Biochemist: What is the target, and where is the site?

Structural biologist: It is a viral HNH endonuclease, possibly just one domain. The site is a patch of strands and loops, and the binder is a nanobody.

Biochemist: Here is the target: MYISKKMKCISVNHGRSGMFKPGEIYMAQKLKSSTGSFYVRNSKGHLMFLNGGEGTKVMAHAMVIAEFEEVKDGDK

And the starting nanobody: QVQLVESGGGPVEAGGSLRLSCAASGRTFSILAMAWFRQAPGKEREFLSVLLWDEGVSSIADSVKGRFTMSRDPAKITVYLQMNGLKPEDTAVYYCAAGSSPSNYSLEDEGDYDDWGQGTQVTVSS

In silico complex, binder last:
Amino acid sequence: MYISKKMKCISVNHGRSGMFKPGEIYMAQKLKSSTGSFYVRNSKGHLMFLNGGEGTKVMAHAMVIAEFEEVKDGDK
Amino acid sequence: QVQLVESGGGPVEAGGSLRLSCAASGRTFSILAMAWFRQAPGKEREFLSVLLWDEGVSSIADSVKGRFTMSRDPAKITVYLQMNGLKPEDTAVYYCAAGSSPSNYSLEDEGDYDDWGQGTQVTVSS
């Protein structure tokens, strides 16, 4: 069983803009049984993990690659 | 620790196909991800593909997208790299790797992987 949530990209680190586009919505997924991070596919289709900010950031060590906020189903 | 054994390499004509296999044994319950890398003569080791073991999803490096695909057989604790449309520049030693900790944002670095196979040679003739 997968769980999914929509994550809107708020910002992208300078020099990393090809990975994610601010304003776009990405589908974050993981197995329900997993204790690991949700993953998204970035704009190039590569797997990236929401490994920081309690599931709101993609982080390379201490550097924030991109920030996201969850989109509720009522927000259209 | 996890032991990894690659197989399926060898000589192949340009335009041909090969399927590489990597069987895992040992403490396999700890595997988060498995990956393929390659190293051509005189070059640095290159990331090719990663598969999340429990999820069964994968991603492929841009340089080989459309020609290479990664898959798994959970019963055999084995991953595969299907290589189609092979070119002489694909000549390299191909390595399988396994990682057990969620450490990075992409799992595309050599340092993300704890255990490595010895490699299998792929030689593509023109």

Structural biologist: Numbering runs sequentially along each chain, without an antibody scheme. Initially, CDR2 covers target Y2, L31, Y39 and L47, while CDR3 lies against target M48, M59 and A60. Both reach target F49. All structures and binding outcomes here are computed, and none is measured.

Biochemist: What does the first round, nanobody E55V+Y105L, do?

Structural biologist: It is predicted to diminish binding sharply, and no reliable pose emerges. In CDR2, E55 rests against target Y2, L31 and Y39. In CDR3, Y105 contacts target M48, V58, M59 and A60. Both replacements are smaller and may leave gaps.

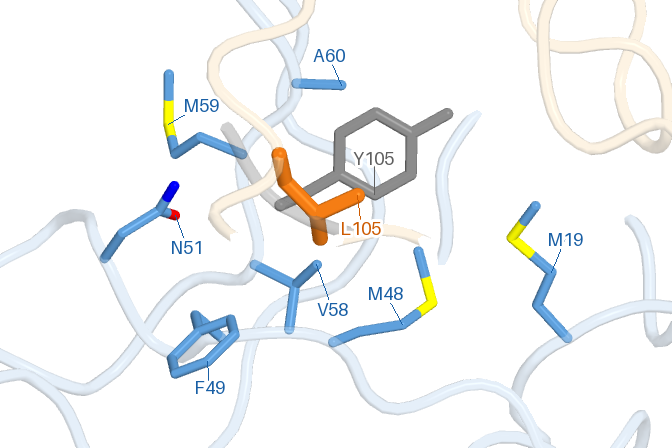
Y105L near target M48, F49 and M59, with old side chains gray, new ones orange and target residues blue. In every panel, a dashed line is a polar contact in that particular model; some don't hold up in repeat predictions, and the text doesn't count them.

Biochemist: What about L52Y+G56D+S59F, all in CDR2?

Structural biologist: A large predicted loss, with placement uncertain. L52 nestles against target Y39, L47 and F49, S59 touches target L47, and G56 grazes target Y2. Two added rings might crowd this snug patch.

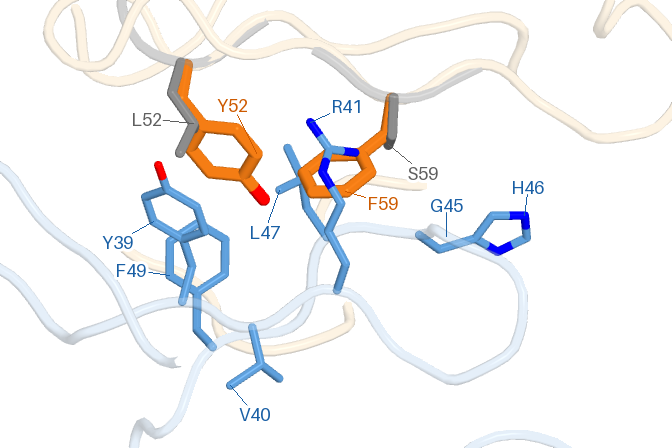
L52Y+S59F overlaid on the lead's pose, near target Y39, L47 and F49.

Biochemist: And L52T+S59K+Y105V?

Structural biologist: That ranks far lower and has no dependable pose. Threonine and valine offer less surface on either side of target F49, while lysine brings charge near target L47. Any of these could contribute.

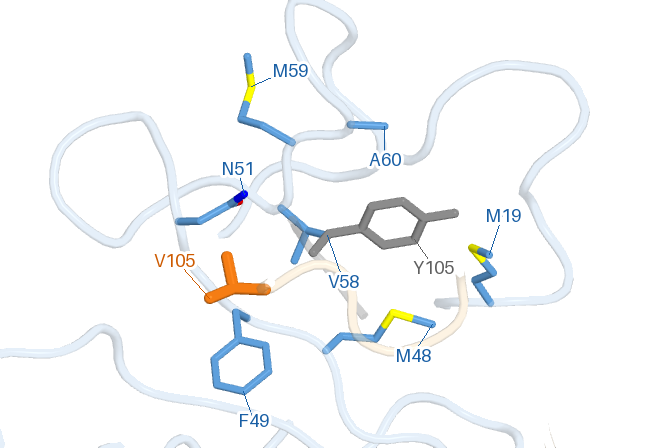
Y105V overlaid on the lead's pose, near target M48, F49 and M59.

Biochemist: How does L52V+S58L fare?

Structural biologist: It is expected to be a much weaker binder, without a settled pose. Valine may fall short of the target's aromatic rings. S58 hydrogen-bonds to target R41 through its backbone, which leucine could also do, so its role is unclear.

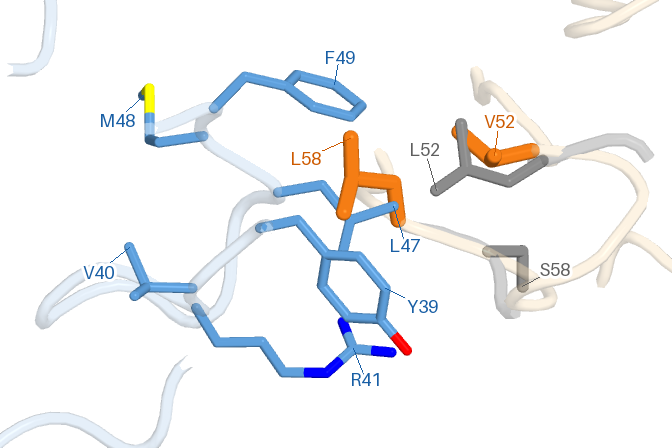
L52V+S58L overlaid on the lead's pose, near target Y39, R41 and L47.

Biochemist: Then D54N+Y105H?

Structural biologist: The pair is computed to be very unfavorable, and its position is unresolved. D54 in CDR2 only brushes target L31. Histidine is smaller and more polar than tyrosine, perhaps a poor partner for the target's methionines.

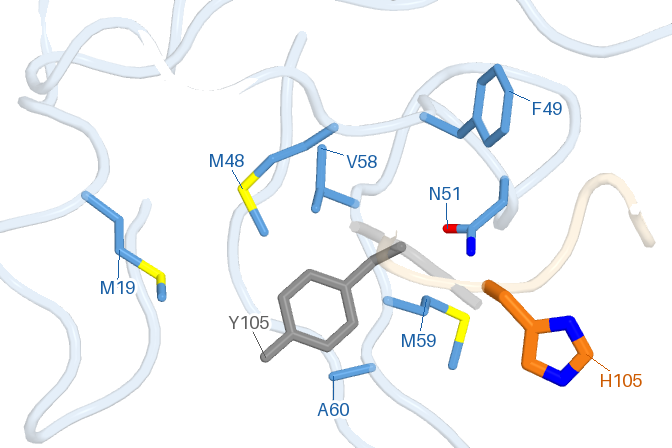
Y105H near target M48, M59 and A60.

Biochemist: What happens with E55Y+S106A?

Structural biologist: It ranks far lower, with no trustworthy pose. A rigid ring may not fit where E55 lies among target Y2, L31 and Y39. Alanine only removes a hydroxyl from S106, the CDR3 residue beside target M48.

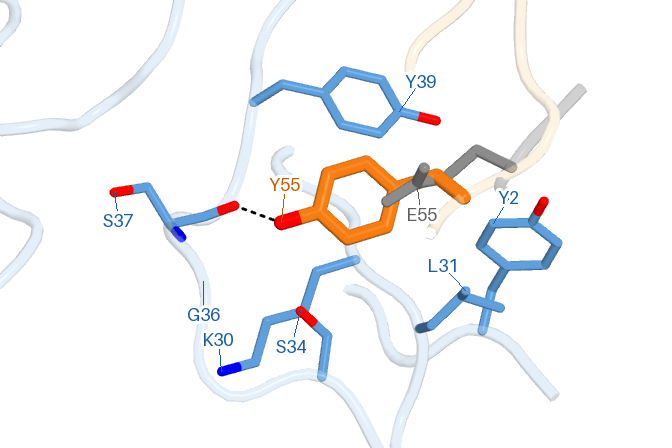
E55Y near target Y2, L31 and Y39.

Biochemist: And Y105L+S106Y?

Structural biologist: This is predicted to boost binding and becomes the current lead. The pose shifts, and Y106 takes over target M48, M59 and A60 from Y105. L105 instead leans on target F49, its backbone hydrogen-bonding to target N51. Elsewhere, nanobody V50 gains contact with target L47, and D54 bonds to target S34.

Y105L also appears in round one, so its effect seems to depend on its partners. Here the neighboring tyrosine plausibly replaces the nonpolar cover it gives up.

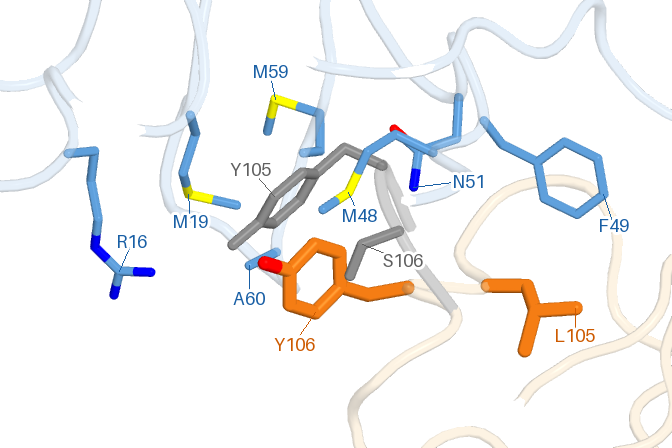
Y105L+S106Y near target M48, F49 and M59, with the old binder overlaid on the new pose.

Biochemist: From there, D54E+Y106A?

Structural biologist: A steep predicted loss, with no reliable placement. Alanine removes the ring covering target M48, M59 and A60, and the longer glutamate may misalign the bond to target S34.

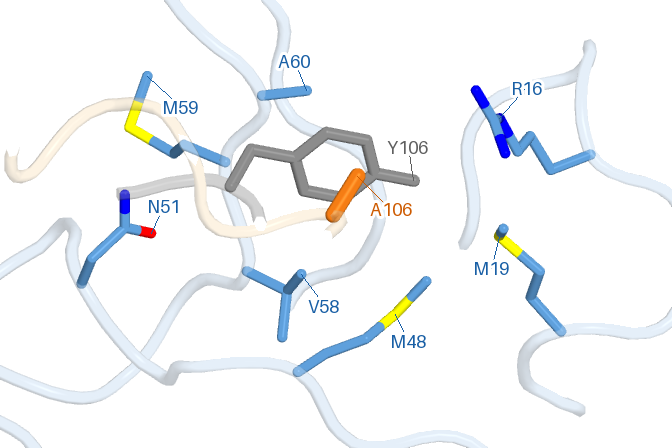
Y106A near target M48, M59 and A60.

Biochemist: What of E55M+L105V?

Structural biologist: It is expected to be a far weaker binder, its pose uncertain. Methionine cannot reproduce the carboxylate's hydrogen bond to the backbone of target L31, and valine may not reach target F49.

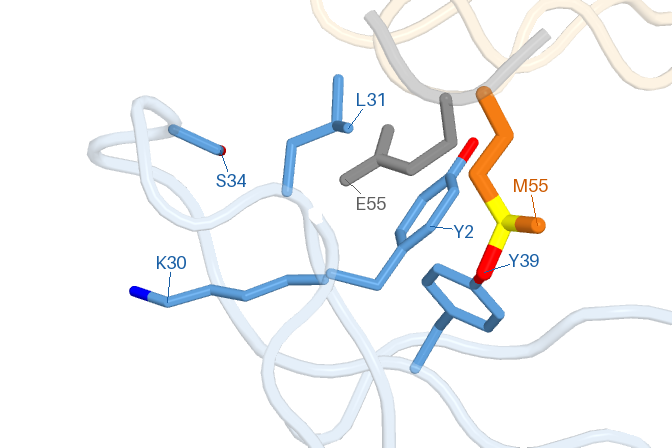
E55M near target Y2, L31 and Y39.

Biochemist: And L32V+P102R+L105M?

Structural biologist: A predicted gain, making this the current lead, with Y106 retained. In CDR1, L32 skims target T35 and G36, whereas V32 rests on target F49. M105 keeps leucine's contacts with target F49 and N51. In CDR3, P102 grazes target T35 and S37, but R102 has no lasting contact. Better enclosure of F49 could explain it, though no mutation is isolated.

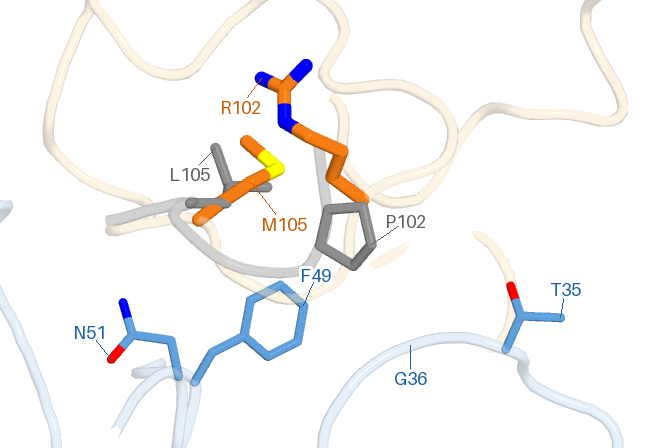
P102R+L105M near target T35, G36, F49 and N51.

Biochemist: How about M105F+L107S?

Structural biologist: That is computed to be strongly unfavorable, leaving the pose undefined. L107 in CDR3 spans target L47, M48 and F49, which small, polar serine could hardly cover. Phenylalanine may also fit less easily than flexible methionine.

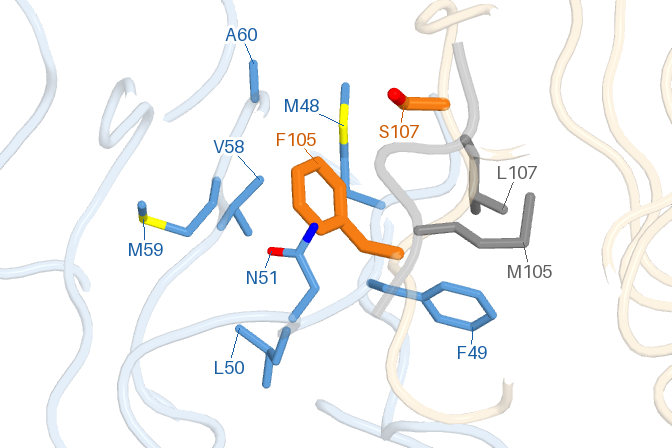
M105F+L107S overlaid on the lead's pose, near target M48, F49 and N51.

Biochemist: And S58R+D112E?

Structural biologist: It ranks much lower, with no dependable placement. Arginine puts positive charge near target R41, which might disturb the backbone bond there. D112 in CDR3 only skims target H61, so contacts say little about it.

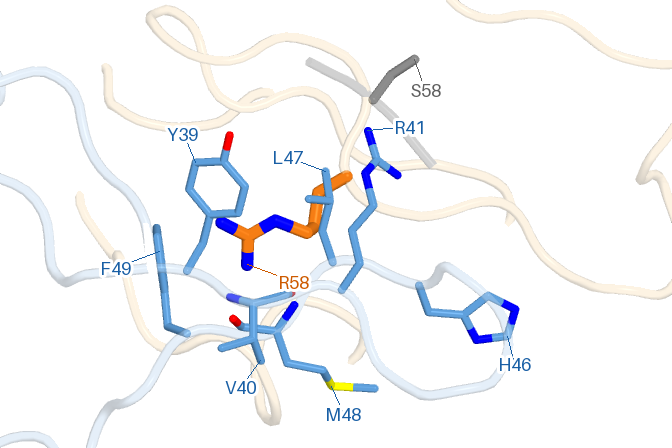
S58R overlaid on the lead's pose, near target R41 and H46.

Biochemist: What does E55W+D109L do?

Structural biologist: It is predicted to diminish binding greatly, and no pose is convincing. Both mutations remove a carboxylate that hydrogen-bonds to the target: E55 to the L31 backbone, and D109, in CDR3, to H61. Neither replacement can accept such a bond with its side chain.

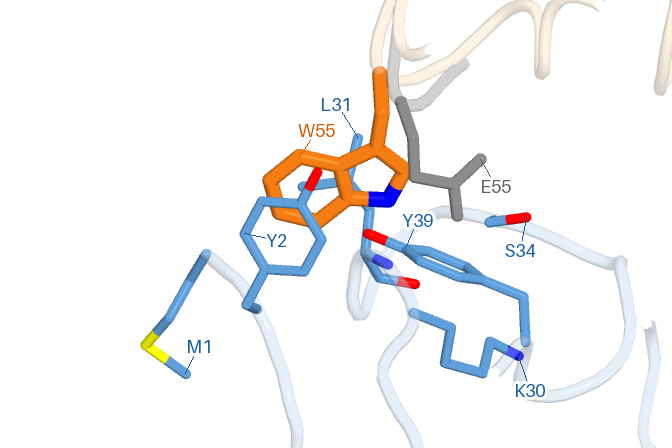
E55W overlaid on the lead's pose, near target Y2, L31 and Y39.

Biochemist: Then E55L+S103Q+M105L?

Structural biologist: A large predicted loss, again without a settled pose. L105 belongs to an earlier lead, so suspicion falls more on the other two. L55 lacks the carboxylate that bonds to target L31, and glutamine adds bulk where S103, in CDR3, brushes target G36, S37 and N51.

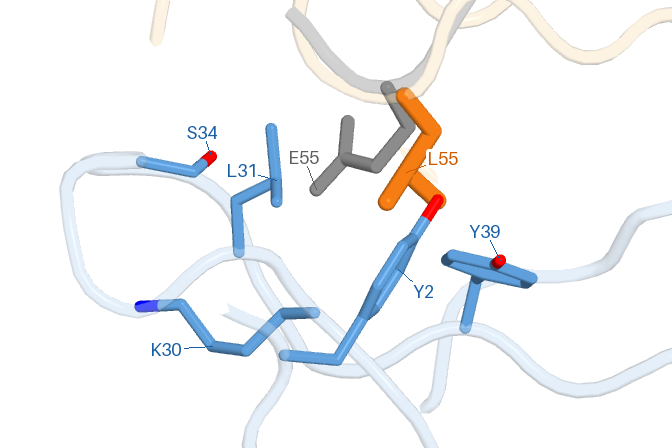
E55L overlaid on the lead's pose, near target Y2, L31 and Y39.

Biochemist: And D54N+E55Y+S58D?

Structural biologist: This is expected to be a much weaker binder, and it adopts a different pose. Y55 leaves target Y2 and L31 to lie against Y39, L47 and F49, while N54 loses its light contacts. D58 forms a salt bridge with target R41 and hydrogen bonds to H46 and the L47 backbone. These attractive bonds apparently cannot make up for the rearrangement.

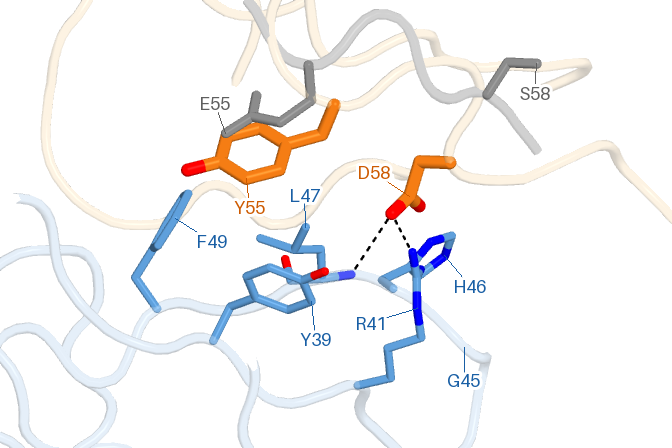
E55Y+S58D near target Y39, R41 and H46, with the old binder overlaid on the new pose.

Biochemist: What about N104G+M105F+L107S?

Structural biologist: It ranks far below the current lead, its placement unresolved. Glycine could keep N104's backbone bond to target N51, but may loosen CDR3. It does not rescue the pair from round eleven, which again removes the leucine covering target L47, M48 and F49.

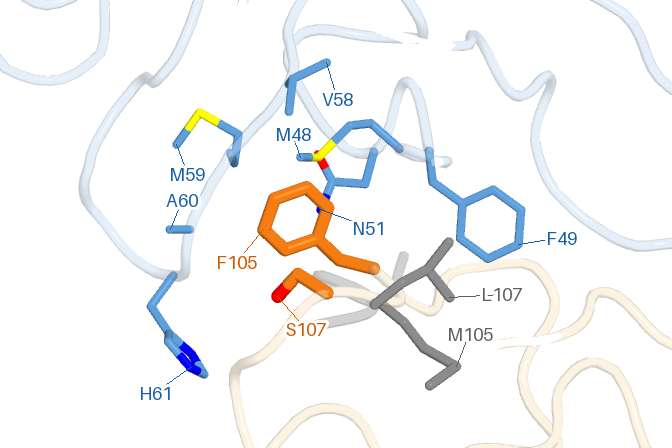
M105F+L107S overlaid on the lead's pose, near target M48, F49 and A60.

Biochemist: And N104L+M105W+D112L?

Structural biologist: The set is computed to be highly unfavorable, with no reliable pose. Tryptophan may crowd target F49, while the leucines replace polar residues near target N51 and H61. Their shares cannot be separated.

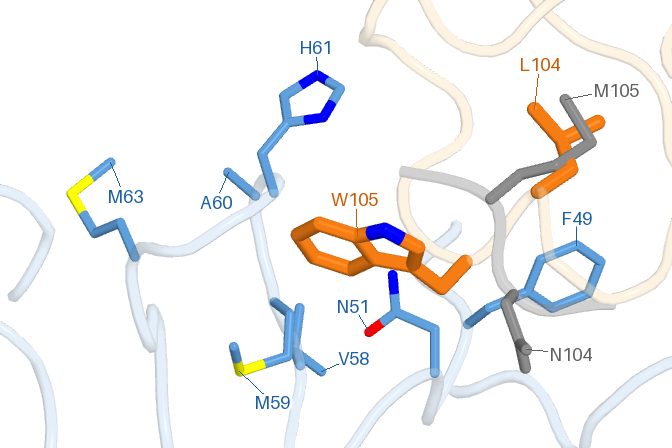
N104L+M105W overlaid on the lead's pose, near target F49, N51 and H61.

Biochemist: Which design is best overall?

Structural biologist: The round ten design, carrying L32V+P102R+Y105M+S106Y. It ranks far higher than the start, and its predicted interface is moderately confident.

Its sequence is: QVQLVESGGGPVEAGGSLRLSCAASGRTFSIVAMAWFRQAPGKEREFLSVLLWDEGVSSIADSVKGRFTMSRDPAKITVYLQMNGLKPEDTAVYYCAAGSSRSNMYLEDEGDYDDWGQGTQVTVSS

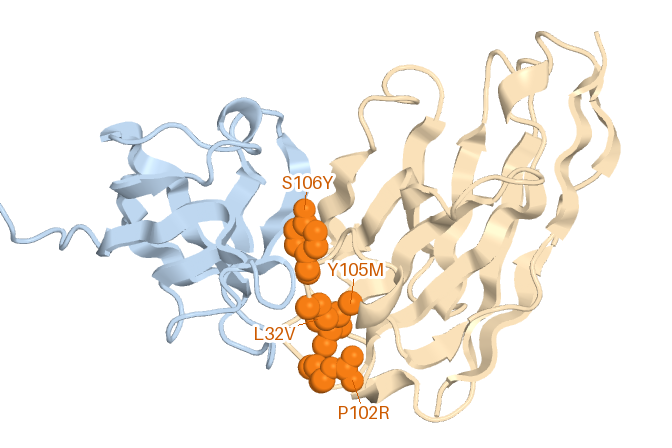
The final complex, target pale blue and nanobody pale orange, with side chains changed from the start as orange spheres.

Biochemist: So what does this target want from a binder?

Structural biologist: The predictions favor nonpolar cover over target Y39, L47, M48 and F49. On the nanobody, that means valines at 32, 50 and 57, leucines at 52 and 107, and methionine or leucine at 105 beside a tyrosine at 106.

Around that core, they favor E55 bonding to target L31, D109 to target H61, and framework D62 to target K44 and H46. Small serines suit 58 and 59, and backbone bonds reach target R41 and N51.

They disfavor designs that replace E55 or L52, shrink Y106 or L107, enlarge S58, or put phenylalanine or tryptophan at 105. Every round combines mutations, so these preferences remain inferences.